Designing a minibinder against a DUF371 domain-containing protein

Target sequence: MSDPTTTSDGGERKDDIDERERTLEEIIHARGHENVSAEHASTFEVSTDDFLTPAGDCILAIEADRAPADFDPEFVAACQQRDATITVTLEADGHRDSVRGRGDPELEFSSERSAVGRTSEYVDERTIALESEHAAEGFDRDLVDSLAAGADVTVTITVSVDD

Starting binder sequence: MSLEKAKELVDKYFEDPKLREGLKFALDIYALTKSENLMLAVGESFINKYAKSPEEAEKAKKTFKIILEGLAGGLEEEALKKLEQ

The predicted pose of the binder on its target:
């Protein structure tokens, strides 16, 4: 008597939503630091480093528990679509602010050290979003004050792709 | 901007030989680690050690930061323009 235990492949899922948009997210937990100033005009950064000097004016948070190399392949693939919208949201002490940029096929998501959003189109291993609507200097100053007080911060990176 | 171009700019804008070598070492650290934070910390340590006044140190830090932006941000033309000021 054989008892066929079949591993179900789940069957095909029908997409019953006529939406032409898919949304995915990745979350990083980090913290601020007394030297956070958020005054950089072209980039913003979240780093796994455990220190920050005053010169690091693009860095919003340190001691990040994850870096781009840790992100889910499906999330990364979505960010690599030419029409992807990438939104980076920081929340600390009840203050929240977001900035929007775009994806690009050339994004690498290969850094094990930090994630960088850019107002430019420059791509390196750290870059997670291009043509960001603003850089570090554009983040809400109440949020930045919380980061400068050393608050824990949640960084949520959301990608949305049409079609 | 290439690492080699960044080192040329260090030679052009910094005259103290020990500071030049320290800043080039900081640039090498960036190339190996891709950490702006670490590069800046190392570079500023050399600037603080060799600058003859607080004002000279601040000018040196500003100049080095511009070179970093050219190297790490892909902003060579903008960096070169700022350095001519």

The site on this DUF371 domain-containing protein is mostly loops. One target stretch, D49 to I59, mixes acidic and hydrophobic residues; H40, S42, R113, R118 and R126 also line the site. The 85-residue binder meets it with helices 2, 3 and 4 and adjoining loops.

All structures and binding effects here are computed predictions, not experimental measurements. Each variant is compared with the parent sequence, the best design so far, and its mutations are kept only if it scores above that parent.

Problem: Binder G74 lies in a loop and grazes target Y122. What does G74F do?

Solution: The variant scores far below the parent sequence and has no reliable pose. The loop may need glycine's flexibility or lack room for a ring.

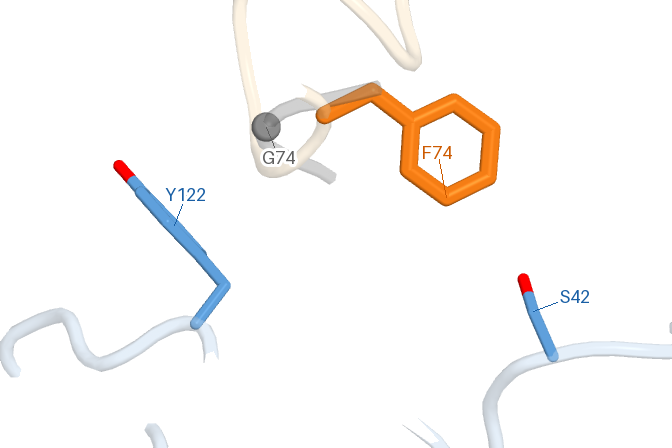
G74F near target S42 and Y122, with the old side chain gray, the new one orange and target residues blue. Each close-up shows one of several predicted models, with close polar atoms joined by dashes; the discussion ignores those that don't recur across predictions.

Problem: Binder Y30, in helix 2, hydrogen-bonds to target R126. Binder N37, in helix 3, hydrogen-bonds to target D49 and the F51 backbone and lies against F51, L52 and I59. How do Y30F and N37F fare together?

Solution: They score far below the parent, and the binder cannot be placed with confidence. Both side chains lose their hydrogen-bonding groups, a likely cause, though neither mutation can be blamed alone.

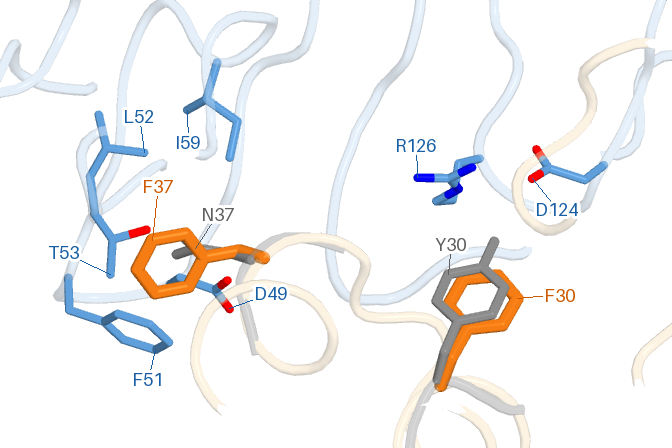
Y30F and N37F laid onto the parent's pose, with target D49, F51 and R126.

Problem: In helix 4, binder K65 forms a salt bridge with target D57 and a hydrogen bond to the A55 backbone. What follows from K65L?

Solution: This scores below the parent. Leucine finds no lasting contact, and a new salt bridge from binder K34 to target E125 apparently does not compensate.

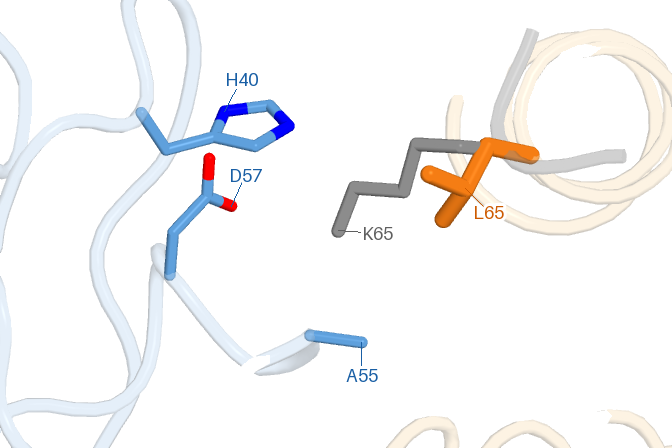
K65L with target H40, A55 and D57.

Problem: Binder K18, in helix 2, has no stable contact with the target. Does K18E matter?

Solution: The two sequences score about level. E18 also makes no contact, which probably explains the tolerance. Contacts appear elsewhere, from binder T33, K34 and A72 to target R113, E125 and R118 respectively, without evident benefit.

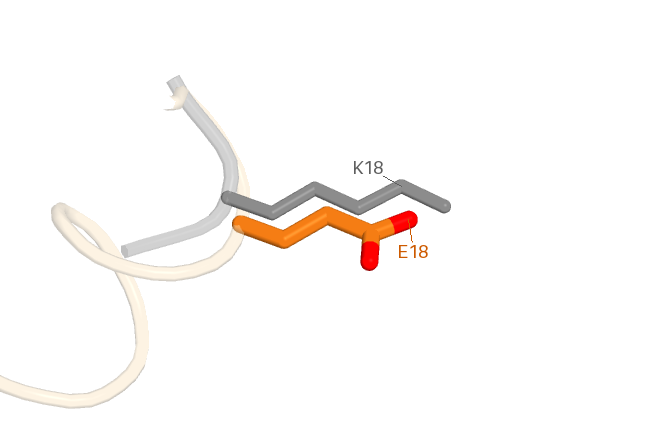
K18E, with no target residue close enough to draw.

Problem: Binder L38, in helix 3, rests on target F51, while binder loop residue L75 brushes target S42. What happens with L38G and L75Y?

Solution: The pair scores far below the parent, with no dependable pose. Glycine removes a hydrophobic contact and may loosen the helix, or tyrosine may fit poorly; the effects cannot be separated.

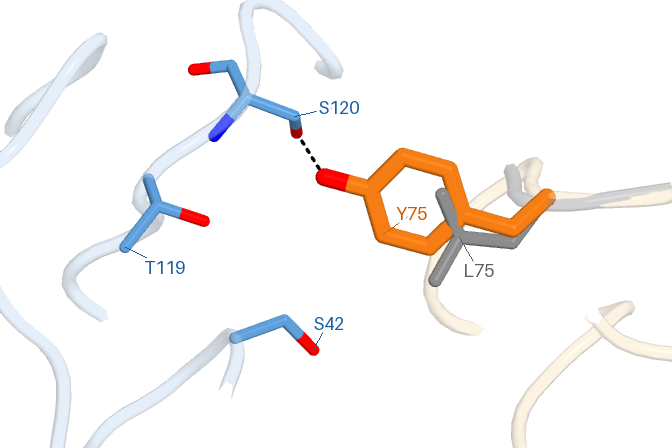
L75Y with target S42, T119 and S120.

Problem: Binder L40, in helix 3, touches target A55, and binder K65 bonds to target A55 and D57. How does L40D with K65Y compare?

Solution: It scores below the parent. Both new residues touch target A55, but lysine's bonds are gone. That loss may contribute, as may a new negative charge beside an acidic target loop.

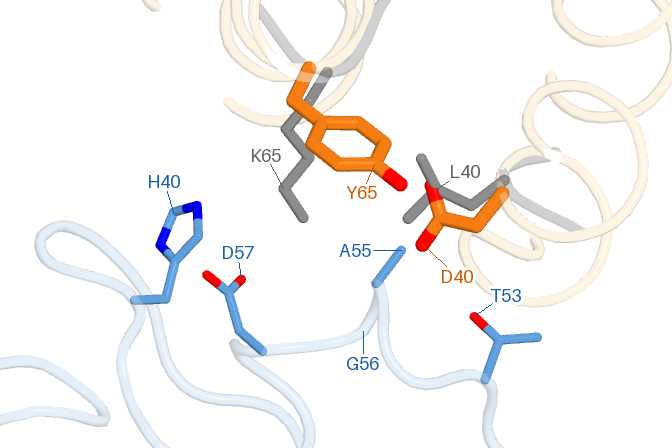
L40D and K65Y with target H40, T53, A55 and D57.

Problem: Binder G73, in helix 4, only skims target R118 and Y122. What does G73D bring?

Solution: Scoring above the parent, this variant becomes the new parent sequence. D73 forms salt bridges with target R118 and R126, and the binder's A72 backbone gains a hydrogen bond to R118. Pairing a carboxylate with these positive side chains probably explains the gain.

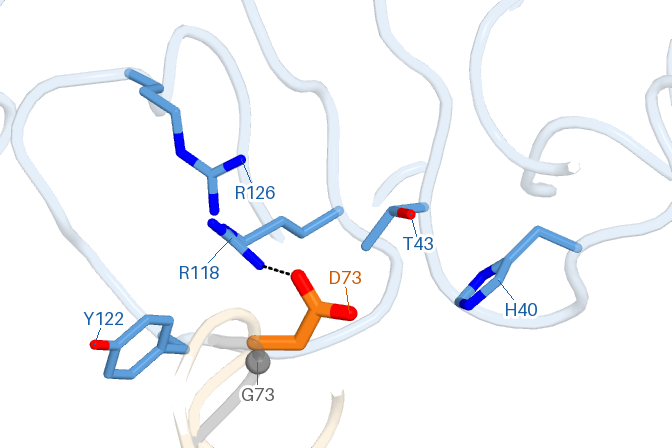
G73D with target R118, Y122 and R126.

Problem: Next door in helix 4, binder A72 hydrogen-bonds through its backbone to target R118 and R126. What about A72E?

Solution: The variant scores far below the parent. E72 keeps those bonds and adds a salt bridge to target R126, while binder E69 loses its hydrogen bond to target H40. Crowding or excess local charge is possible, but the contacts hardly explain so large a drop.

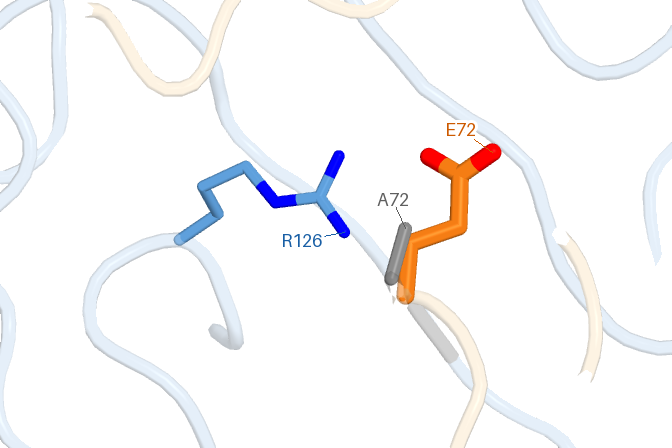
A72E with target R126.

Problem: Binder K65 still bonds to target D57 and the A55 backbone. How does K65F fare?

Solution: It scores roughly even with the parent, so K65 stays. The ring settles against target H40, which may offset the lost polar bonds in a way leucine does not.

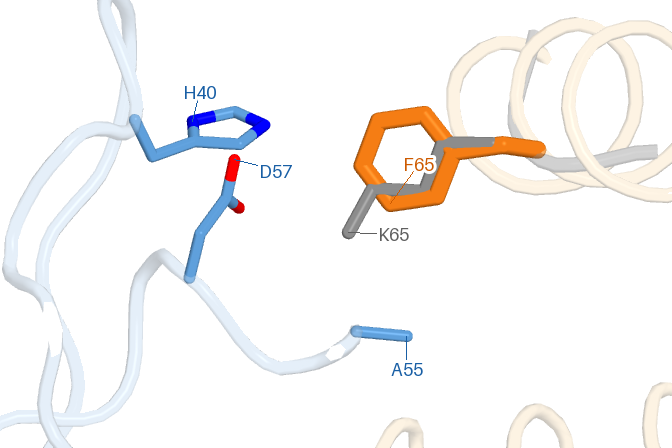
K65F with target H40, A55 and D57.

Problem: In a binder loop, K34 leans on target E125, while S35 hydrogen-bonds to target D49 and touches R113. What do K34A and S35A do?

Solution: Together they score far below the parent and leave the pose uncertain. Losing serine's hydroxyl is a plausible cause, but trimming lysine could also matter.

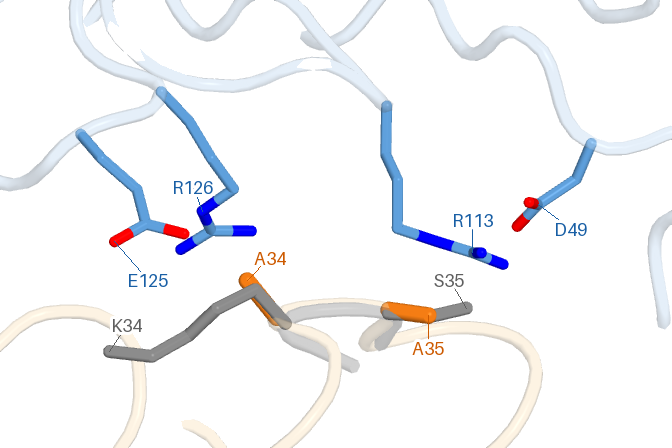
K34A and S35A laid onto the parent's pose, with target D49, R113 and E125.

Problem: Binder loop residue G74 remains in slight contact with target Y122. What comes of G74I?

Solution: It scores far below the parent, and no trustworthy pose emerges. With phenylalanine faring similarly, this loop seems to need glycine's small size or backbone freedom.

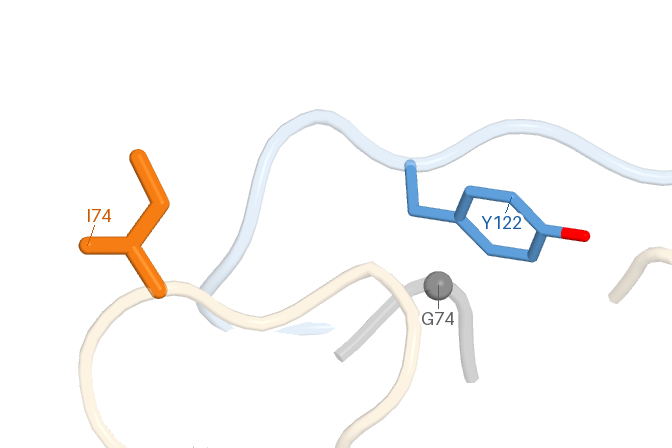
G74I laid onto the parent's pose, with target Y122.

Problem: Binder T63, in helix 4, makes no persistent target contact. Does T63D change anything?

Solution: Yes, it scores far below the parent. D63 has no steady partner on the target either, so contacts do not explain this. Aspartate suits helices poorly and might disturb the binder's fold.

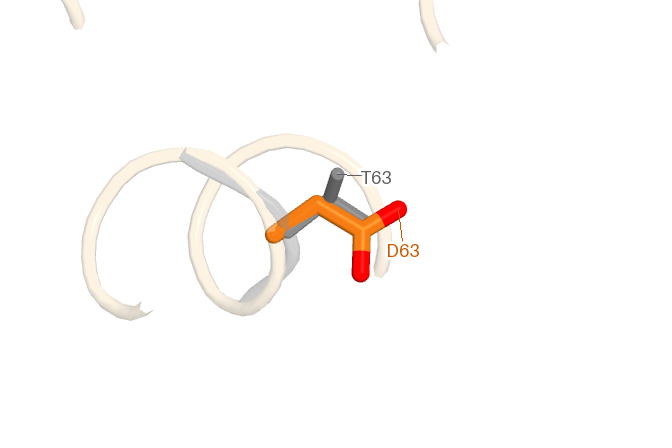
T63D, with the parent laid onto the new pose and no target residue near enough to draw.

Problem: Binder L40 sits against target A55, and binder L75 just reaches target S42. How do L40N and L75E perform?

Solution: The variant scores above the parent and replaces it, carrying G73D along. N40 touches target T53 and A55, and E75 hydrogen-bonds to target S42. Binder N37 gains a bond to the target's T53 backbone, although binder E69 now lies near the like-charged target D57. Polar side chains may suit these spots, but either mutation could supply the gain.

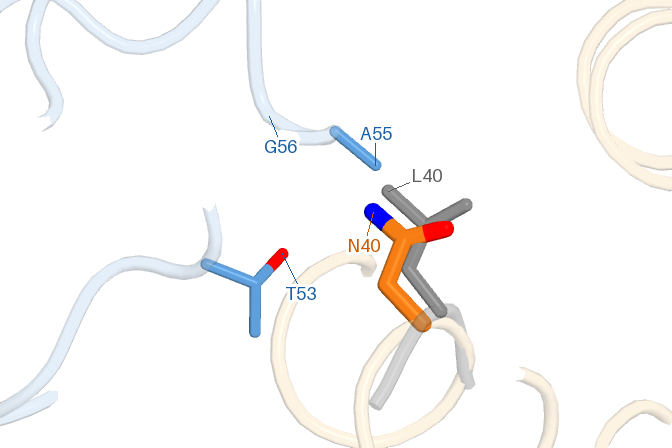
L40N with target T53, A55 and G56.

Problem: Binder Y30 now both hydrogen-bonds to and lies against target R126. What is the effect of Y30H?

Solution: Histidine scores far below tyrosine. It holds no steady target contact, and binder A72 loses its backbone bond to target R118. The shorter side chain probably cannot reach R126.

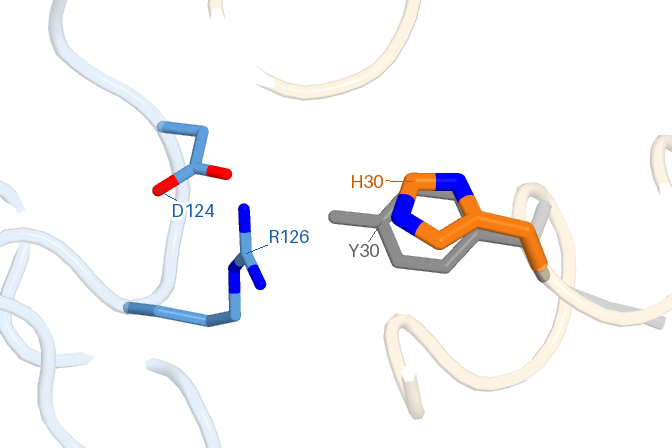
Y30H with target D124 and R126.

Problem: Given the same contacts between binder Y30 and target R126, what does Y30R do?

Solution: This too scores far below the parent. R30 puts positive charge beside target R126, and the contacts of binder K34, N37 and K65 with target E125, T53 and A55 respectively disappear. Repulsion may shift the wider interface.

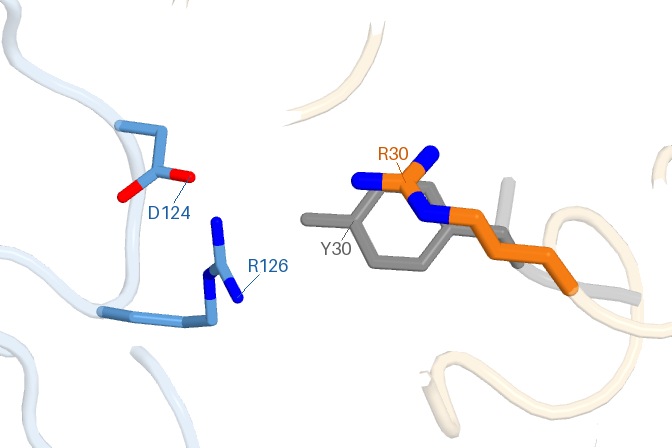
Y30R with target D124 and R126.

The best design carries L40N, G73D and L75E. It scores far above the starting design, and its interface is predicted with confidence.

Final binder sequence: MSLEKAKELVDKYFEDPKLREGLKFALDIYALTKSENLMNAVGESFINKYAKSPEEAEKAKKTFKIILEGLADGEEEEALKKLEQ

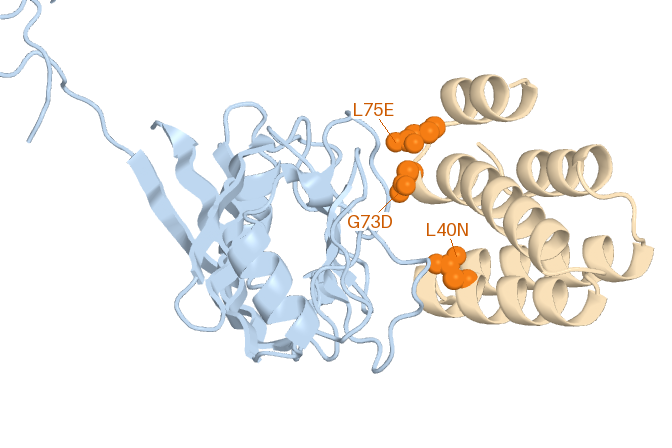
The final complex, with the target pale blue, the binder pale orange and side chains that differ from the start as orange spheres.

The predictions favor a binder that meets target R118 and R126 with aspartate at 73, the backbone of a small residue at 72, and tyrosine at 30 against R126. They also favor keeping binder K34, S35, N37 and L38, which supply hydrogen bonds to target D49 and packing on F51 and E125, although these positions are tested only in paired mutations.

Asparagine at binder position 40 and glutamate at 75 are favored as a pair. Position 65 accepts lysine facing target D57 or phenylalanine against target H40, while leucine does less well. On the same computed evidence, avoid bulky replacements for binder G74, glutamate at 72, histidine or arginine at 30, and aspartate at 63.